# Designing a minibinder against ribosomal protein uL18

The target is large ribosomal subunit protein uL18 from Alphaproteobacteria.

Target sequence: MLKHLSSEERRTLANRGALKRKNPGKIRLSVFRSGRHIEIQAIDDVRGHTICAASSKEKDFQGKGWNIAGAELVGAAFAKRVVDAGIAENCYFDRGAYRYHGRVKALCEAIRAGGVRI

Starting binder: SEERELERAARRWSRLAVRAARFFDFSPAQVRAVFEARARRVRESGFSSELVRRIYSRWFRRAMRAQ

Every structure and outcome here is a computed prediction, with nothing measured at the bench.

## The two contact helices and their connecting loop

Our template, the best design so far, is initially the starting binder. Its W13, on helix 1, rests against target A69 and hydrogen-bonds to target E72. Should we expect W13F to leave binding intact, or change it?

Prediction: Leave it intact, and the template stays. F13 only grazes both residues, suggesting that the hydrogen bond adds little.

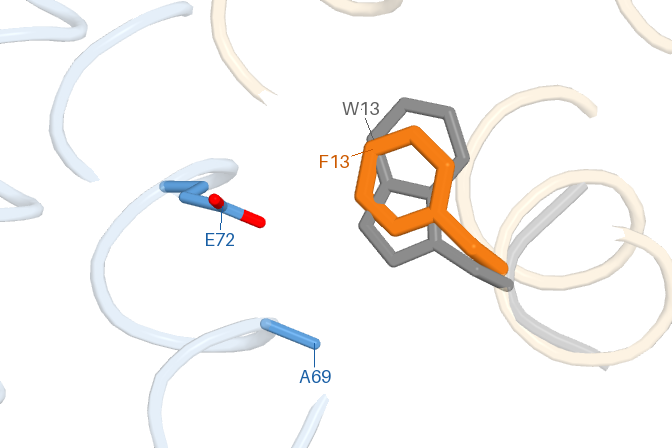
W13F beside target A69 and E72, with the old side chain gray, the new one orange and target residues blue. These views use one predicted model apiece and draw its polar contacts as dashes; some don't hold up in repeat predictions, and the text doesn't count them.

Binder A33, on helix 2, sits against target A113. Rank A33G against the template: which binds more strongly?

Prediction: The template. The variant has no reliable placement on the target. Glycine removes the contacting methyl group and may loosen the helix.

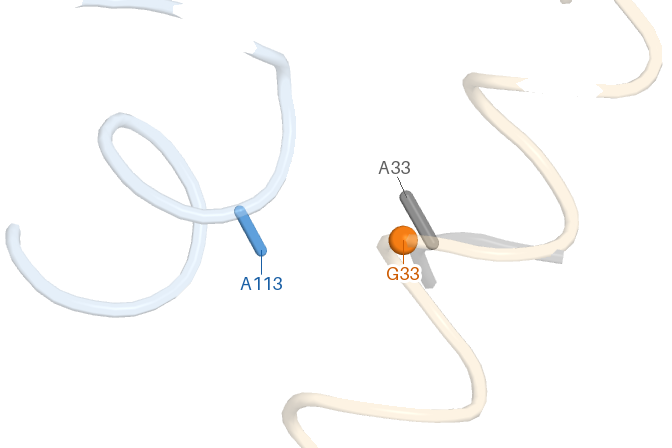
A33G beside target A113.

In the binder's loop, F26 touches target A76 and A77, while binder R40, on helix 2, has no steady partner. Is F26Y/R40E neutral for binding?

Prediction: No, it is very detrimental, and no clear binding mode emerges. Either the added hydroxyl or the charge reversal could be responsible.

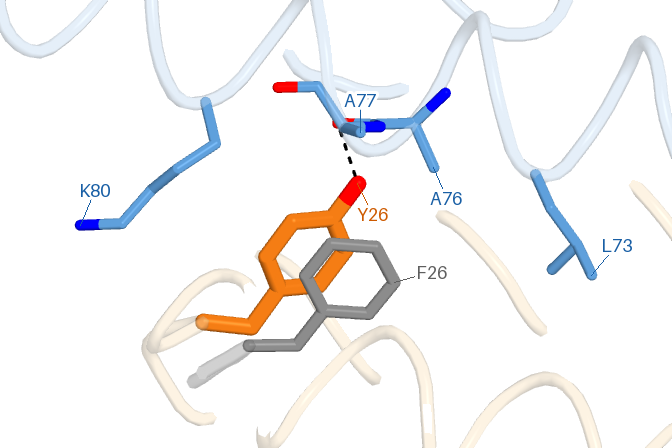
F26Y among target L73, A76, A77 and K80.

Binder R38, on helix 2, lies against target E72 and forms a salt bridge with it. Were the binder to carry R38P, how would it fare?

Prediction: Likely far worse than the template, with its position uncertain. Proline removes the positive charge and probably distorts the helix.

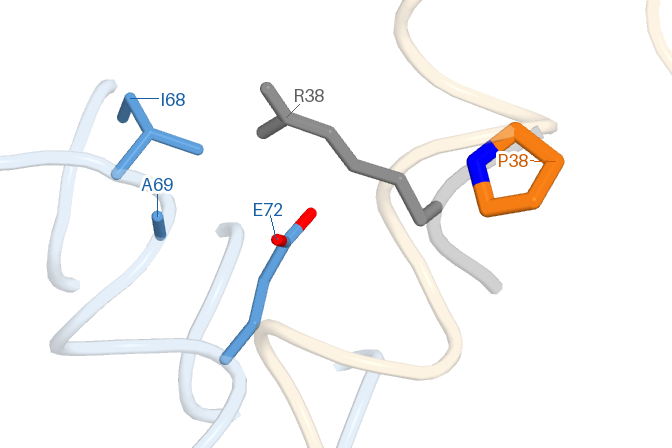
R38P overlaid on the template's pose, near target I68, A69 and E72.

Binder R41, also on helix 2, touches target I68 and A106 and forms salt bridges with E72 and E109. Should R41V leave binding intact, or change it?

Prediction: Change it, for the worse. The variant does not dock convincingly, plausibly because short, uncharged valine cannot link the two glutamates.

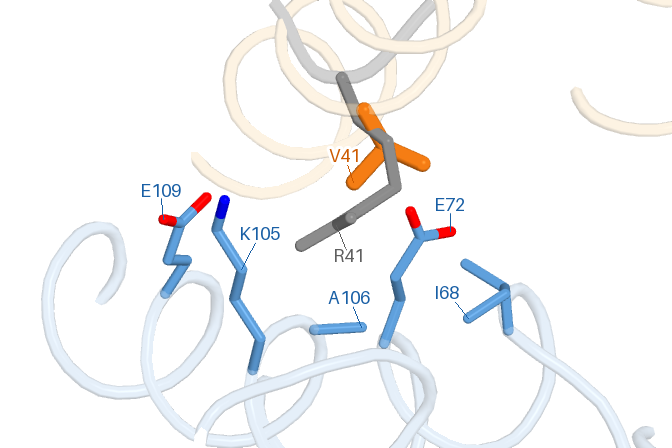
R41V among target I68, E72, K105, A106 and E109.

Return to binder F26, against target A76 and A77. Which binds more strongly, F26Y alone or the template?

Prediction: The template, by far. The hydroxyl is enough to unsettle docking without R40E, perhaps because this nonpolar patch offers it neither room nor a hydrogen-bond partner.

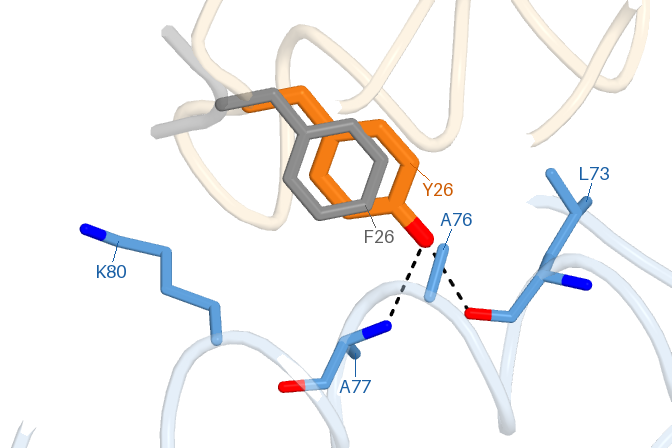
F26Y beside target L73, A76, A77 and K80.

Binder F24, at the end of helix 1, contacts target F61, A77 and R81. Is F24Y a neutral mutation?

Prediction: No, it is highly beneficial, and this variant becomes the template. Y24 keeps only the A77 contact. Binder W13 and L16 now lean on target L73, W13 trades its hydrogen bond to E72 for packing, and binder F23 leaves target K59. The binder may settle differently, though the contacts do not clearly explain so large a gain.

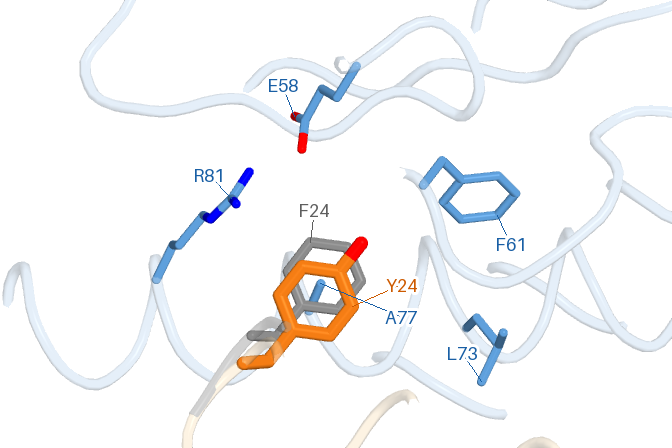
F24Y among target E58, F61, L73, A77 and R81.

Binder Y24 now rests on target A77, while binder R41 still links target E72 and E109. How would a binder carrying Y24E/R41Y fare?

Prediction: Likely far worse than the template, with no dependable docking. Placing a charge beside A77 and removing the salt bridges could each hurt, but their effects cannot be separated here.

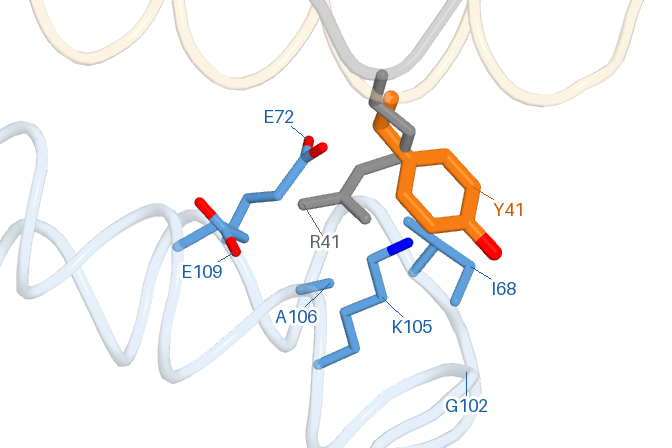
R41Y among target I68, E72, G102, K105, A106 and E109.

## Helix 1 and the loop

Binder R19 touches target Q62 and hydrogen-bonds to its backbone. Should we expect R19K to preserve binding, or change it?

Prediction: Change it, for the better, so K19 joins the template. Lysine keeps the positive charge but only brushes Q62, and the contacts leave the improvement unexplained.

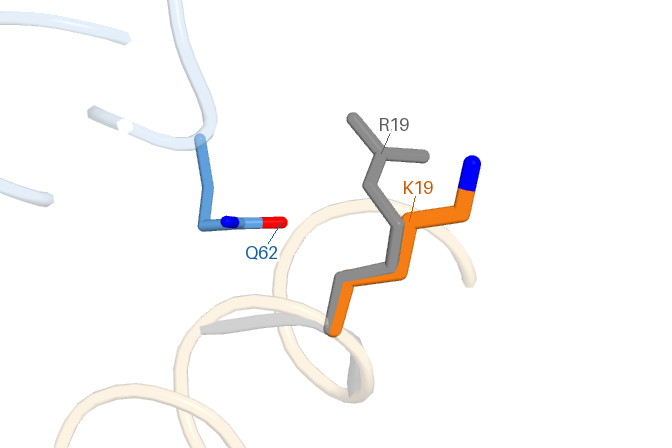
R19K beside target Q62.

Binder F26 now lies across target A76, A77 and K80. Rank F26L against the template: which is stronger?

Prediction: The template. L26 retains only K80, while binder L16 loses target Q62 and L73, and binder Q30 loses K80. Leucine seems unable to cover the surface that the flat ring does.

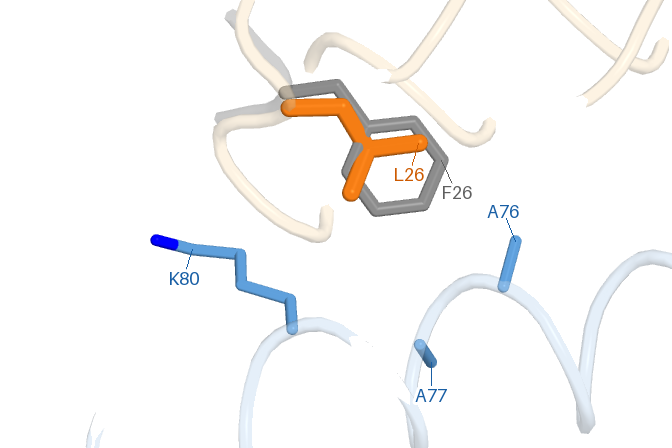
F26L beside target A76, A77 and K80.

On helix 1, binder L16 meets target Q62 and L73, and binder F23 meets target D60 and Q62. Is L16Q/F23R neutral?

Prediction: No, it is strongly detrimental, leaving no trustworthy bound arrangement. Arginine might seem to suit D60, but both mutations replace hydrophobic side chains, and either could cost important packing.

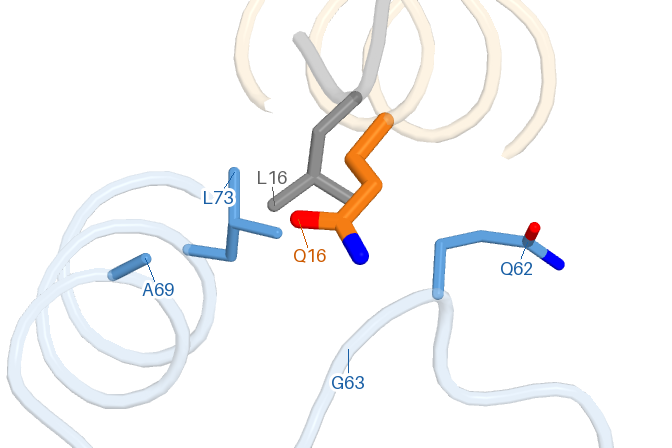
L16Q among target Q62, G63, A69 and L73.

## Helix 2 and its neighbors

Binder R41 still spans target I68, A106, E72 and E109. Were the binder to carry R41H, how would it fare?

Prediction: Likely far worse than the template. H41 touches only I68, and both salt bridges vanish. Binder E44 no longer sits near the like-charged target E109, but that relief apparently cannot make up for arginine's reach and charge.

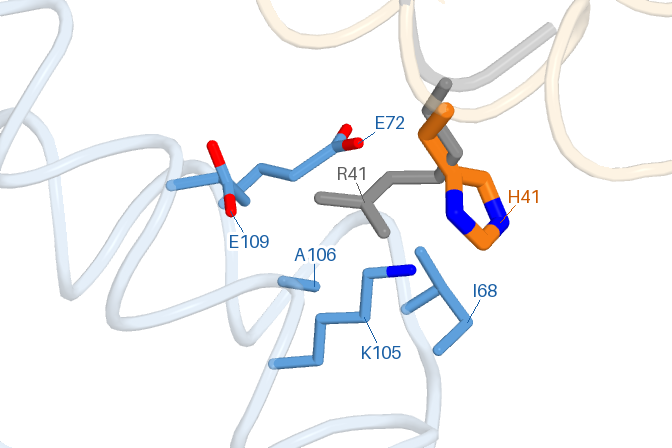
R41H among target I68, E72, K105, A106 and E109.

Binder R38 still pairs with target E72. Should R38G leave binding intact, or change it?

Prediction: Change it, much for the worse, with no settled placement. Glycine, like proline, removes the charge and suits helices poorly, so either effect could matter.

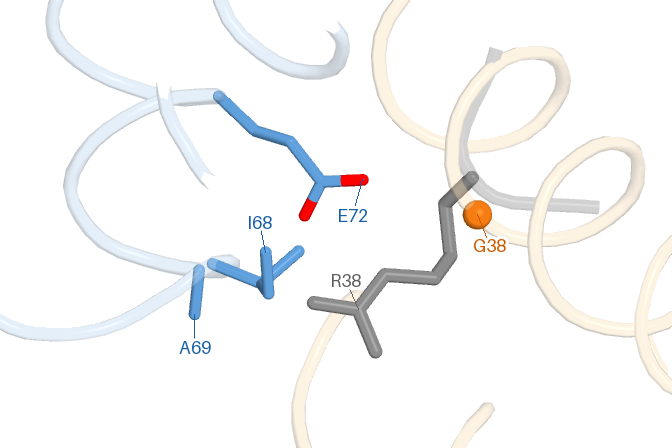
R38G overlaid on the template's pose, near target I68, A69 and E72.

Binder W13 now contacts target A69, E72 and L73, while binder V34, on helix 2, scarcely reaches target A76. Which binds more strongly, W13F/V34L or the template?

Prediction: The variant appears stronger and becomes the template. F13 only skims target E72, while L34 packs against it. Binder Y24 and D25 gain backbone hydrogen bonds to target K80, and binder L16 and A20 leave target Q62. Leucine's longer reach may help, but V34L is untested alone, and W13F looked neutral on a different template, so the credit belongs to the pair.

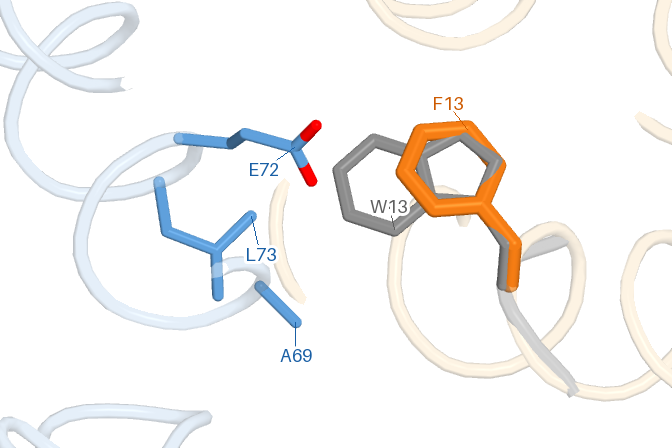
W13F beside target A69, E72 and L73.

Binder F26 still covers target A76, A77 and K80, and binder A37, on helix 2, just grazes target E109 and A113. Is F26L/A37L neutral?

Prediction: No, it is very detrimental. L26 loses A77, while L37 meets target E109 and A110. Binder D25 gains a salt bridge to target K80, and binder Q30 a hydrogen bond to target G114's backbone. However, binder A20 and L34 lose their packing, and Y24 its backbone hydrogen bond. The new contacts may come at the cost of the overall fit.

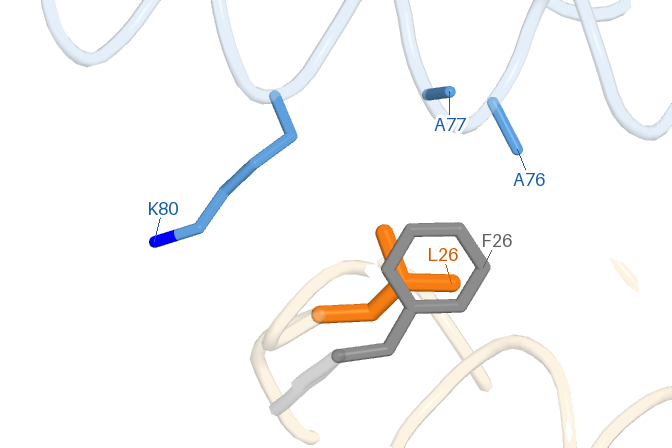
F26L, from F26L/A37L, beside target A76, A77 and K80.

How would the binder fare with only F26L, replacing that same ring over target A76, A77 and K80?

Prediction: Likely far worse than the template. L26 keeps only K80, which loses its contacts with binder Y24 and Q30. F26L thus does harm without A37L, again suggesting that the ring seats the loop.

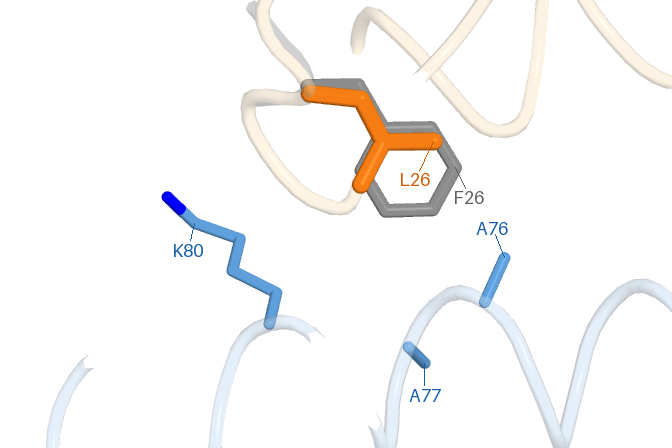
F26L alone, beside target A76, A77 and K80.

Binder A33 still rests on target A113. Should we expect A33H to leave binding intact, or change it?

Prediction: Change it, much for the worse. H33 keeps the contact and adds a hydrogen bond to A113's backbone, so contacts alone do not explain the drop. Since glycine also fares worse, alanine may offer the best balance of small size and helix stability.

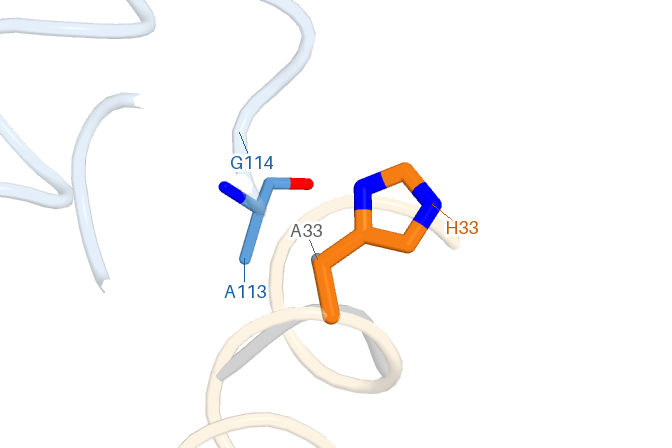
A33H beside target A113 and G114.

## The whole interface

The best design carries W13F/R19K/F24Y/V34L. Its interface is confidently modelled, and it is predicted to bind far better than the starting binder.

Final binder: SEERELERAARRFSRLAVKAARFYDFSPAQVRALFEARARRVRESGFSSELVRRIYSRWFRRAMRAQ

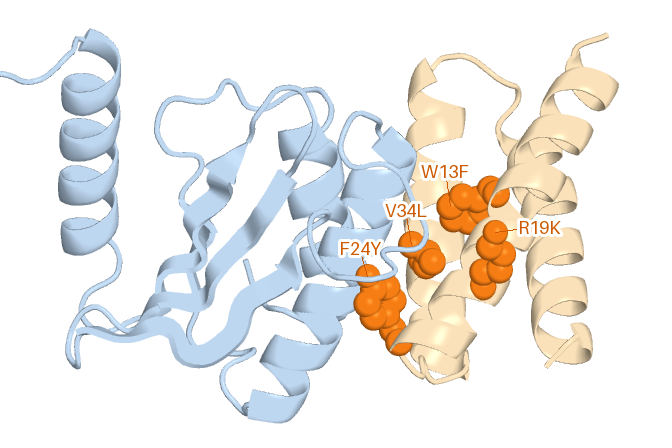
The final complex, with the target pale blue, the binder pale orange and side chains that differ from the start as orange spheres.

What does this target want from a binder? The predictions favor hydrophobic cover for target L73, A76 and A77, supplied by binder L16, A20, Y24 and F26. Position 26 prefers phenylalanine to tyrosine or leucine, whereas position 24 prefers tyrosine to phenylalanine. Nearby, binder F23 rests on target D60 and Q62, and binder Y24, D25 and Q30 engage target K80.

On helix 2, the predictions favor arginines at 38 and 41 facing target E72, with R41 also reaching E109, and a small alanine at 33 against target A113. Lysine is preferred to arginine at binder position 19, and F13 and L34 are favored as a pair.

They argue against shortening or neutralizing those two arginines, putting glycine or proline on the contact face of helix 2, or making binder positions 16 and 23 polar together. They also give little reason to chase an extra hydrogen bond at the expense of a side chain that already fits.